# Designing a minibinder for an archaeal retropepsin domain

The surface to be covered lies on a retropepsin domain-containing protein from an uncultured archaeon. It includes an exposed strand edge, a neighbouring nonpolar patch and loops rich in acidic side chains. The binder is a 71-residue miniprotein.

Target sequence: MNPEIYYDYVDSDPVVPVRIIASSISNKYLAFLDTGSDGIAIPRELWEKLELSQNYPVRIQSVTGLSWSYIDTIMIEIFGDKHEVPAVMSDDPEILIGMEILKKYIVCFDGIKKRVAVRKS

Starting binder: GDPVEVRVVKKDGKYYLLVEENGKKTPVEVPADYVPDDLKDKVEDEGFEDVPPPPYTPFRFRGIIVAVPER

Computed backbone of the complex, before any changes:
Amino acid sequence: MNPEIYYDYVDSDPVVPVRIIASSISNKYLAFLDTGSDGIAIPRELWEKLELSQNYPVRIQSVTGLSWSYIDTIMIEIFGDKHEVPAVMSDDPEILIGMEILKKYIVCFDGIKKRVAVRKS
Amino acid sequence: GDPVEVRVVKKDGKYYLLVEENGKKTPVEVPADYVPDDLKDKVEDEGFEDVPPPPYTPFRFRGIIVAVPER
């Protein structure tokens, strides 16, 4: 039986710790659990700070026009597990953790207790 | 390498990411609900031929859609 991990909401949001493992630097950050997103989104400032790859630049259409981004496969640690996942640089100030990660867990968003409960099957 | 351009387009009532990489344009069909409603009004019709299964997976985020290459 896998243990259940609990995370209290931060300012009413389901925000949890994630470790982003870049080259020789590995830091912990807070990330938003977003069932409306598919992959991992990394803010531009953090992408630059961690020197994540710029080998796959993309121009992405949005309602305000075209903007530059990057796509990289990165290593993260979240919920006690390491994951190698596609990440996209974004202009959103939050790190987003989407369904490519969340689909591997049973995740309960408890708005009454203001916490997230996470376990594997 | 050269930057990849990703635009949202429509054809025959369906939405696509039109991925331009190395001079080649590849359509990747996306569900209509992936496209933000305020972007739908700006999506233009585009002419292209169907291609074999494209080497990209569409990923949705807040207000953007990207084409992640399959490797």
């Amino acid at each position: 039986m896998n243990p259940e991990i609990y995370y209290d909401y931060v300012d009413s949001d389901p925000v949890v710790p994630v470790r982003i493992i870049a080259s020789s630097i590995s830091n912990k950050y807070l990330a938003f659990l977003d069932t409306g997103s598919d992959g991992i989104a990394i803010p531009r400032e953090l992408w630059e700070k961690l020197e994540l790859s710029q080998n796959y630049p993309v121009r992405i259409q949005s309602v305000t026009g075209l903007s530059w981004s990057y796509i990289d496969t990165i290593m993260i640690e979240i919920f006690g597990d390491k994951h190698e996942v596609p990440a996209v640089m974004s202009d959103d100030p939050e790190i987003l953790i989407g369904m490519e990660i969340l689909k591997k867990y049973i995740v309960c968003f408890d708005g009454i207790k203001k916490r997230v409960a996470v376990r594997k099957s | 390498g050269d930057p990849v351009e990703v635009r949202v387009v429509k054809k025959d009532g369906k939405y696509y990411l039109l991925v331009e990489e190395n001079g080649k344009k590849t359509p990747v069909e996306v569900p209509a609900d992936y496209v933000p409603d305020d972007l739908k009004d700006k999506v233009e019709d585009e002419g292209f031929e169907d291609v074999p299964p494209p080497p990209y997976t569409p990923f949705r985020f807040r207000g953007i859609i990207v084409a992640v290459p399959e490797r």

The binder's first strand pairs with target Pro57 to Gln61, while binder residues 59 to 69 reach across the nonpolar patch and the acidic loops. All structures here, and the effects of every mutation, are computed rather than measured. Each mutant is compared with the baseline, the best design up to that point.

## The paired strands and the target's Asp38 loop

If V6M goes ahead, the baseline is predicted to remain by far the better binder. Binder Val6 makes backbone hydrogen bonds with target Arg59 and Gln61. Methionine can make the same bonds, yet the mutant has no reliable docked position, and the contacts do not explain why. Valine stays for now.

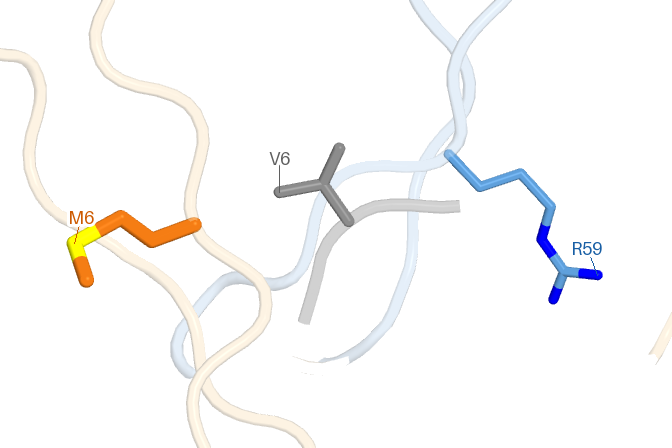
V6M laid onto the baseline's pose near target Arg59, with the old side chain gray, the new one orange and target residues blue. Here and below, any dashes link polar atoms that lie close in one sampled model; the discussion ignores those that don't recur across predictions.

The G1I mutant is predicted to perform better than the baseline. Binder Gly1 only grazes target Pro57, and isoleucine finds no steady partner, but binder Pro3 gains packing against target Val58. The benefit may be indirect, with a less flexible terminus settling the nearby chain. G1I is carried forward.

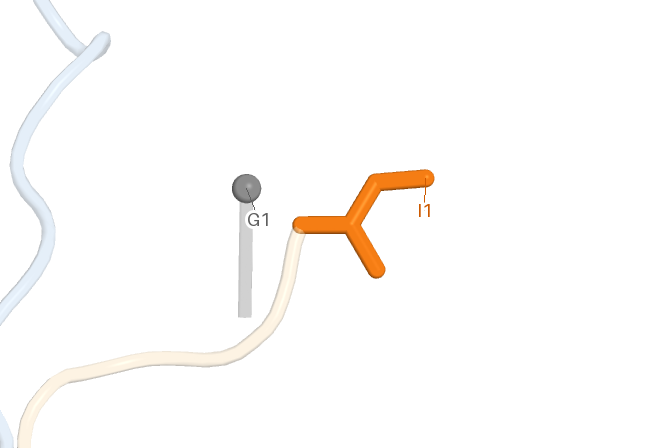
G1I, with no target residue close enough to be drawn.

Make R60T, and predicted binding drops sharply. In the baseline, binder Arg60 uses its backbone to hydrogen-bond with target Asp38, whereas the mutant cannot be placed with confidence. Threonine keeps those backbone groups, but its short, branched side chain may disturb the local shape that presents them.

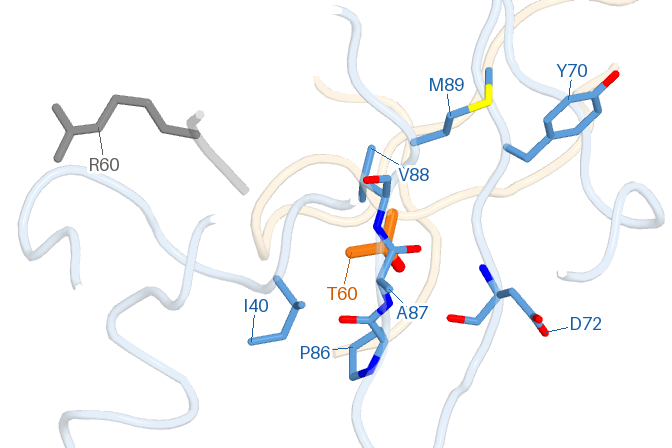
R60T laid onto the baseline's pose, with target residues including Ile40, Pro86 and Val88.

Predicted binding after P3E is also greatly reduced. Binder Pro3 rests against target Pro57, Val58, Arg59 and Trp68, and with glutamate no dependable complex emerges. A rigid, nonpolar ring probably suits this surface better than a flexible acid, even with an arginine close by.

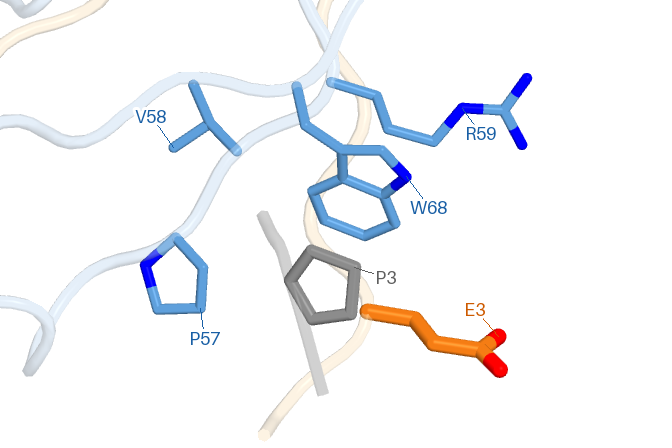
P3E beside target Pro57, Val58, Arg59 and Trp68.

When V6M is made again, now alongside Ile1, the baseline is predicted to be outperformed. Binder Met6 keeps the backbone bonds to target Arg59 and Gln61 and adds packing on Val58, although binder Glu5 loses its packing and salt bridge with Arg59. The two V6M mutants differ only at position 1, so the value of methionine depends on context, perhaps on how the terminus seats the strand. V6M joins the baseline.

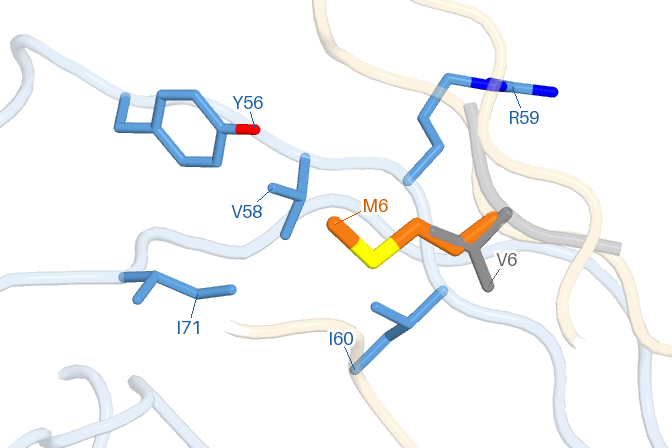
V6M with target Tyr56, Val58, Arg59, Ile60 and Ile71.

## Around target Val63 and back along the strand

The V8Q mutant performs better than the baseline in the prediction. Binder Val8 offers one hydrogen bond from its backbone to target Gln61. Gln8 pairs backbone to backbone with that residue, packs on Ser62 and hydrogen-bonds to the backbone of Val63. A longer polar side chain seems to suit these exposed backbone groups.

Elsewhere, binder Glu5 regains its salt bridge and Ile1 meets target Asn55, while binder Asp38, Leu39 and Lys42 each give up a contact with target Gln61 or Val63. V8Q is kept.

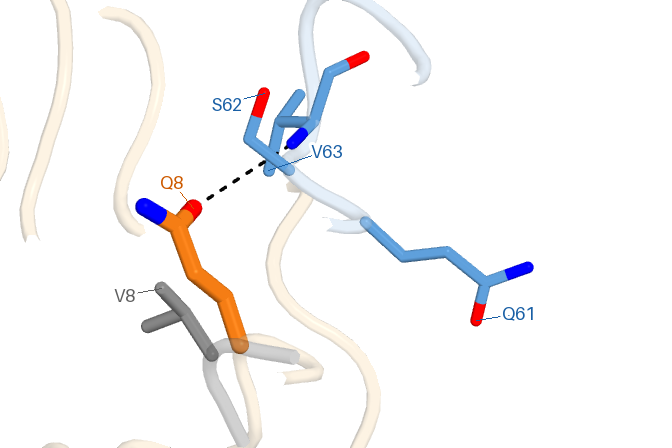
V8Q beside target Gln61, Ser62 and Val63.

With M6F, predicted binding goes down steeply. Binder Met6 by now lies against target Val58 and Ile60, but the phenylalanine mutant has no trustworthy pose. A flexible chain can adapt to this space, whereas a broad, rigid ring may push the paired strands apart.

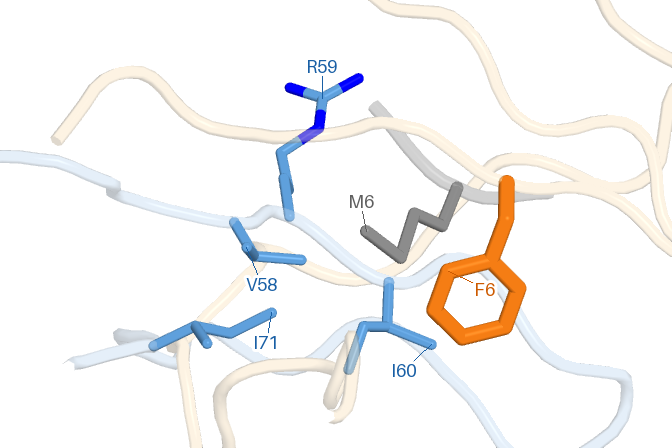
M6F laid onto the baseline's pose, with target Val58, Arg59, Ile60 and Ile71.

After D2E, predicted binding is essentially unchanged. Both acids at binder position 2 only brush target Pro57, and the loss of packing between binder Pro3 and target Val58 has little apparent cost. The baseline retains aspartate.

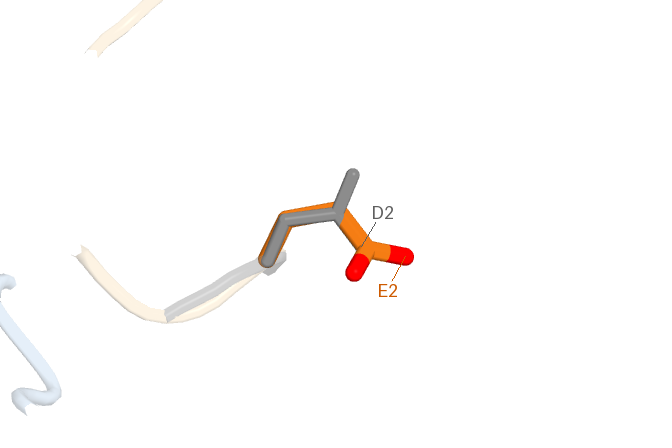
D2E, with no target residue near enough to appear.

If K42I goes ahead, the baseline is expected to remain the better binder. Binder Lys42 packs on target Val63, which the shorter isoleucine hardly reaches. Some contacts form elsewhere, but binder Gln8 loses its backbone pairing with target Gln61 and its packing on Ser62. Reach may matter more here than hydrophobicity.

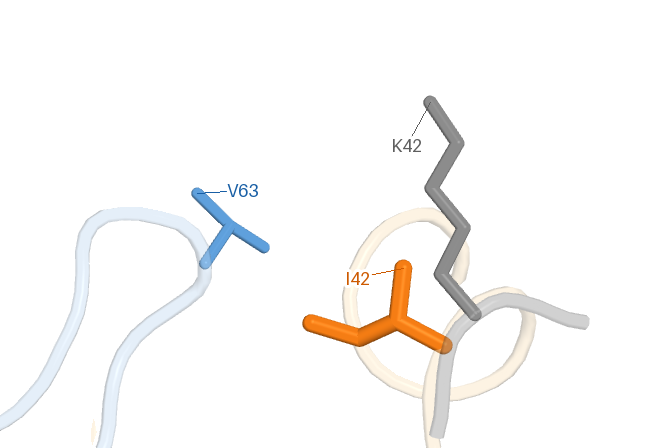
K42I next to target Val63.

## The nonpolar patch and the acidic loops

The F61Q mutant is predicted to perform far worse than the baseline. Binder Phe61 sits on target Gly39, Ile40, Ala41 and Val88, and with glutamine the model finds no convincing arrangement. These small or aliphatic residues probably need a broad nonpolar partner, which an amide cannot supply.

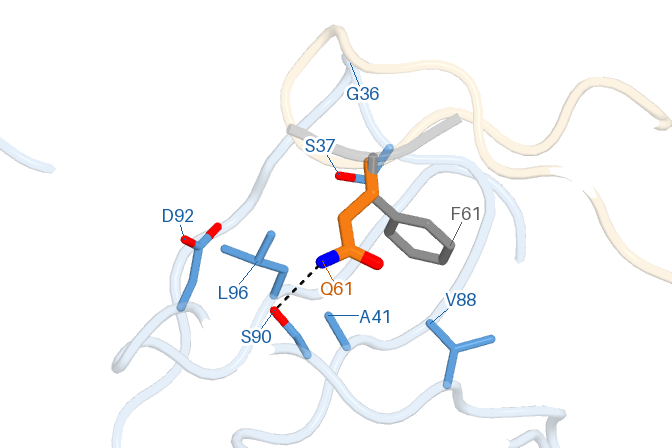
F61Q among target residues including Ala41, Val88 and Leu96.

Make Y34D, and computed binding falls a long way. Binder Tyr34 hydrogen-bonds to target Asp38, while the aspartate mutant yields no reliable pose. The mutation removes a long hydrogen-bond donor and brings negative charge toward an acid, and either could contribute.

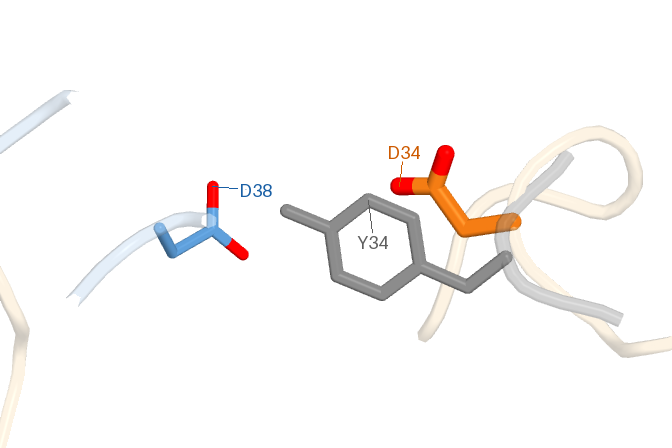
Y34D laid onto the baseline's pose near target Asp38.

Predicted binding after R62V is severely reduced. Binder Arg62 forms salt bridges with target Asp34, Asp92 and Glu94 and packs on Leu96. The valine mutant has no well-defined placement, plausibly because a short, neutral side chain can neither reach these acids nor balance their charge.

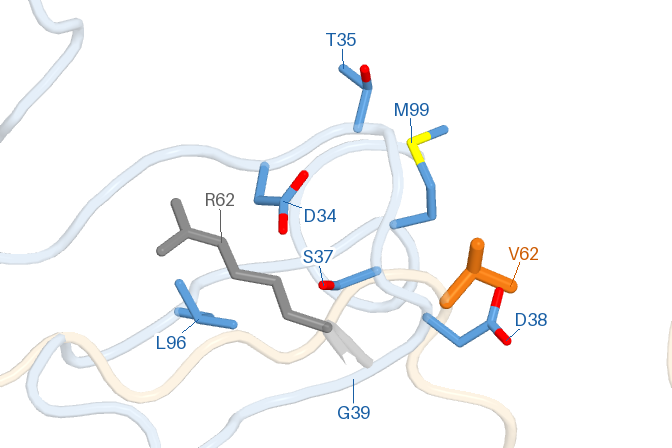
R62V with target residues including Asp34, Asp38 and Leu96.

If I64F goes ahead, the prediction again favors the baseline. Binder Ile64 lightly touches target Ser67 and Val88, whereas phenylalanine packs on Ile60, Ser62 and Val88. However, binder Gln8 loses its backbone pairing with target Gln61, and binder Ile1 leaves target Asn55 and Pro57. The larger ring may win local contact at the expense of the neighbouring strand.

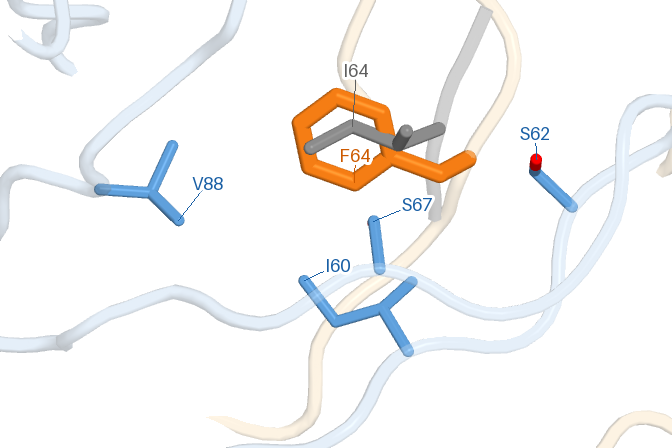
I64F with target Ile60, Ser62, Ser67 and Val88.

The R62E mutant performs far worse than the baseline in the model. Binder Arg62's partners, target Asp34, Asp92 and Glu94, would now face another acid, and no credible complex results. Together with R62V, this suggests that the site needs a long, positively charged side chain.

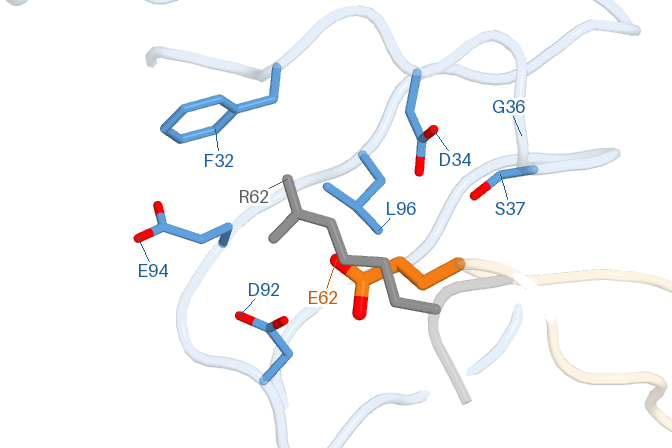
R62E with target residues including Asp34, Asp92 and Glu94.

## The two ends of the binder chain

With D2N, predicted binding stays put. Asparagine, like binder Asp2, only skims target Pro57, and binder Ile1 loses its contact with target Asn55. Neither length nor charge seems to matter much among the residues tried here, and the baseline stands.

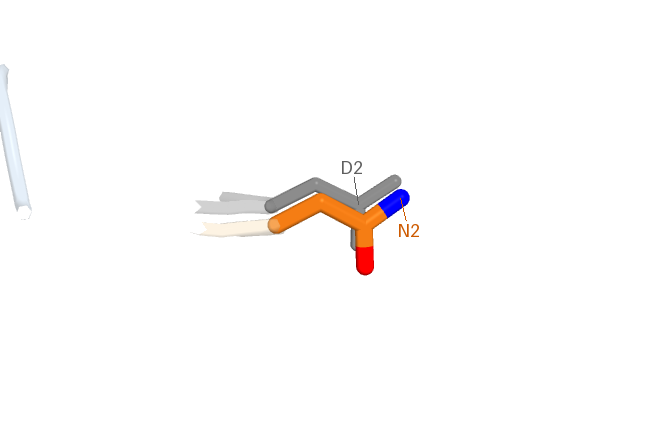
D2N, with no target residue within drawing range.

Binding after P69I is predicted to be much weaker. Binder Pro69 nestles against target Tyr56 and Ile71, but the mutant's placement is uncertain. Since isoleucine is also nonpolar, the ring's compact shape or its restraint on the backbone is probably what counts.

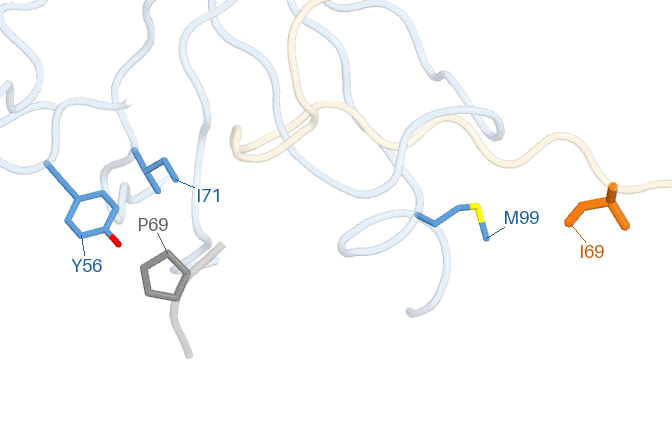
P69I laid onto the baseline's pose, with target Tyr56, Ile71 and Met99.

If V4Y goes ahead, the baseline is expected to stay far ahead. Binder Val4 packs on target Tyr56 and makes backbone bonds with Pro57 and Arg59. With tyrosine the model gives no firm pose, perhaps because the ring crowds the place where the strands pair.

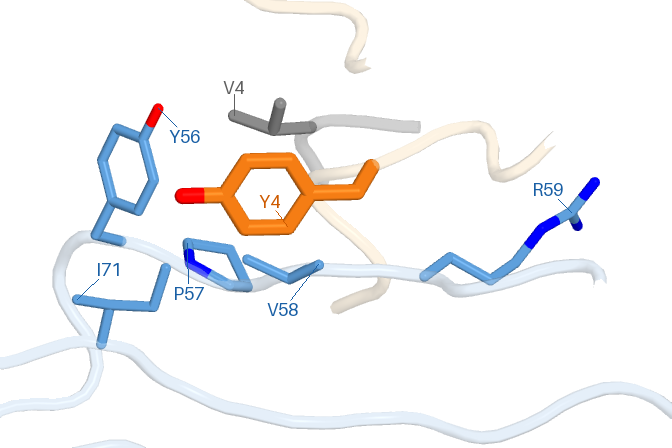
V4Y laid onto the baseline's pose, with target Tyr56 to Arg59 and Ile71.

The I64V mutant is predicted to perform on a par with the baseline. Binder Val64 trades isoleucine's faint contacts with target Ser67 and Val88 for an equally faint one with Ile60, and binder Arg62 adds packing on target Asp92. Read with I64F, this suggests that trimming is tolerated better than added bulk. Isoleucine stays.

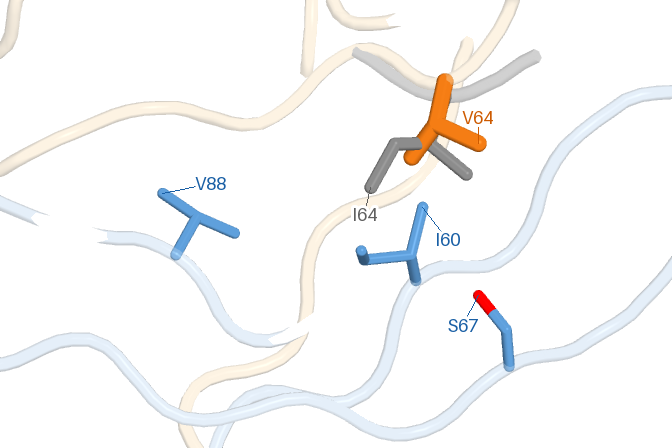
I64V with target Ile60, Ser67 and Val88.

## The interface as a whole

The best design carries G1I/V6M/V8Q. It has a confidently modelled interface and is predicted to bind far better than the starting design.

Final binder: IDPVEMRQVKKDGKYYLLVEENGKKTPVEVPADYVPDDLKDKVEDEGFEDVPPPPYTPFRFRGIIVAVPER

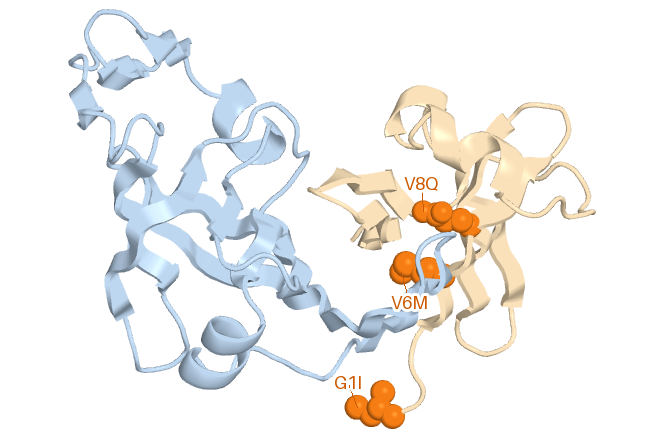
The final complex, with the target pale blue, the binder pale orange and side chains that differ from the start as orange spheres.

Along the target's strand edge, the predictions favor unbroken backbone pairing, with a rigid Pro3 and a compact Val4 in the binder. They favor a flexible Met6 when Ile1 is present, and a polar Gln8 that reaches the backbone of target Val63, a residue on which the long binder Lys42 also packs.

Across the rest of the surface, they favor an aromatic binder Phe61 on the nonpolar patch and a positive Arg62 among target Asp34, Asp92 and Glu94. Binder Tyr34 and Arg60 are best retained for their hydrogen bonds with target Asp38, and binder Pro69 for its fit against target Tyr56 and Ile71.

Binder position 2 accepts the similar polar residues tried, and position 64 accepts valine or isoleucine. The predictions argue against aromatic bulk at binder positions 4, 6 and 64, acids at 3, 34 and 62, a polar replacement for Phe61, and short, branched side chains at 42, 60 and 62.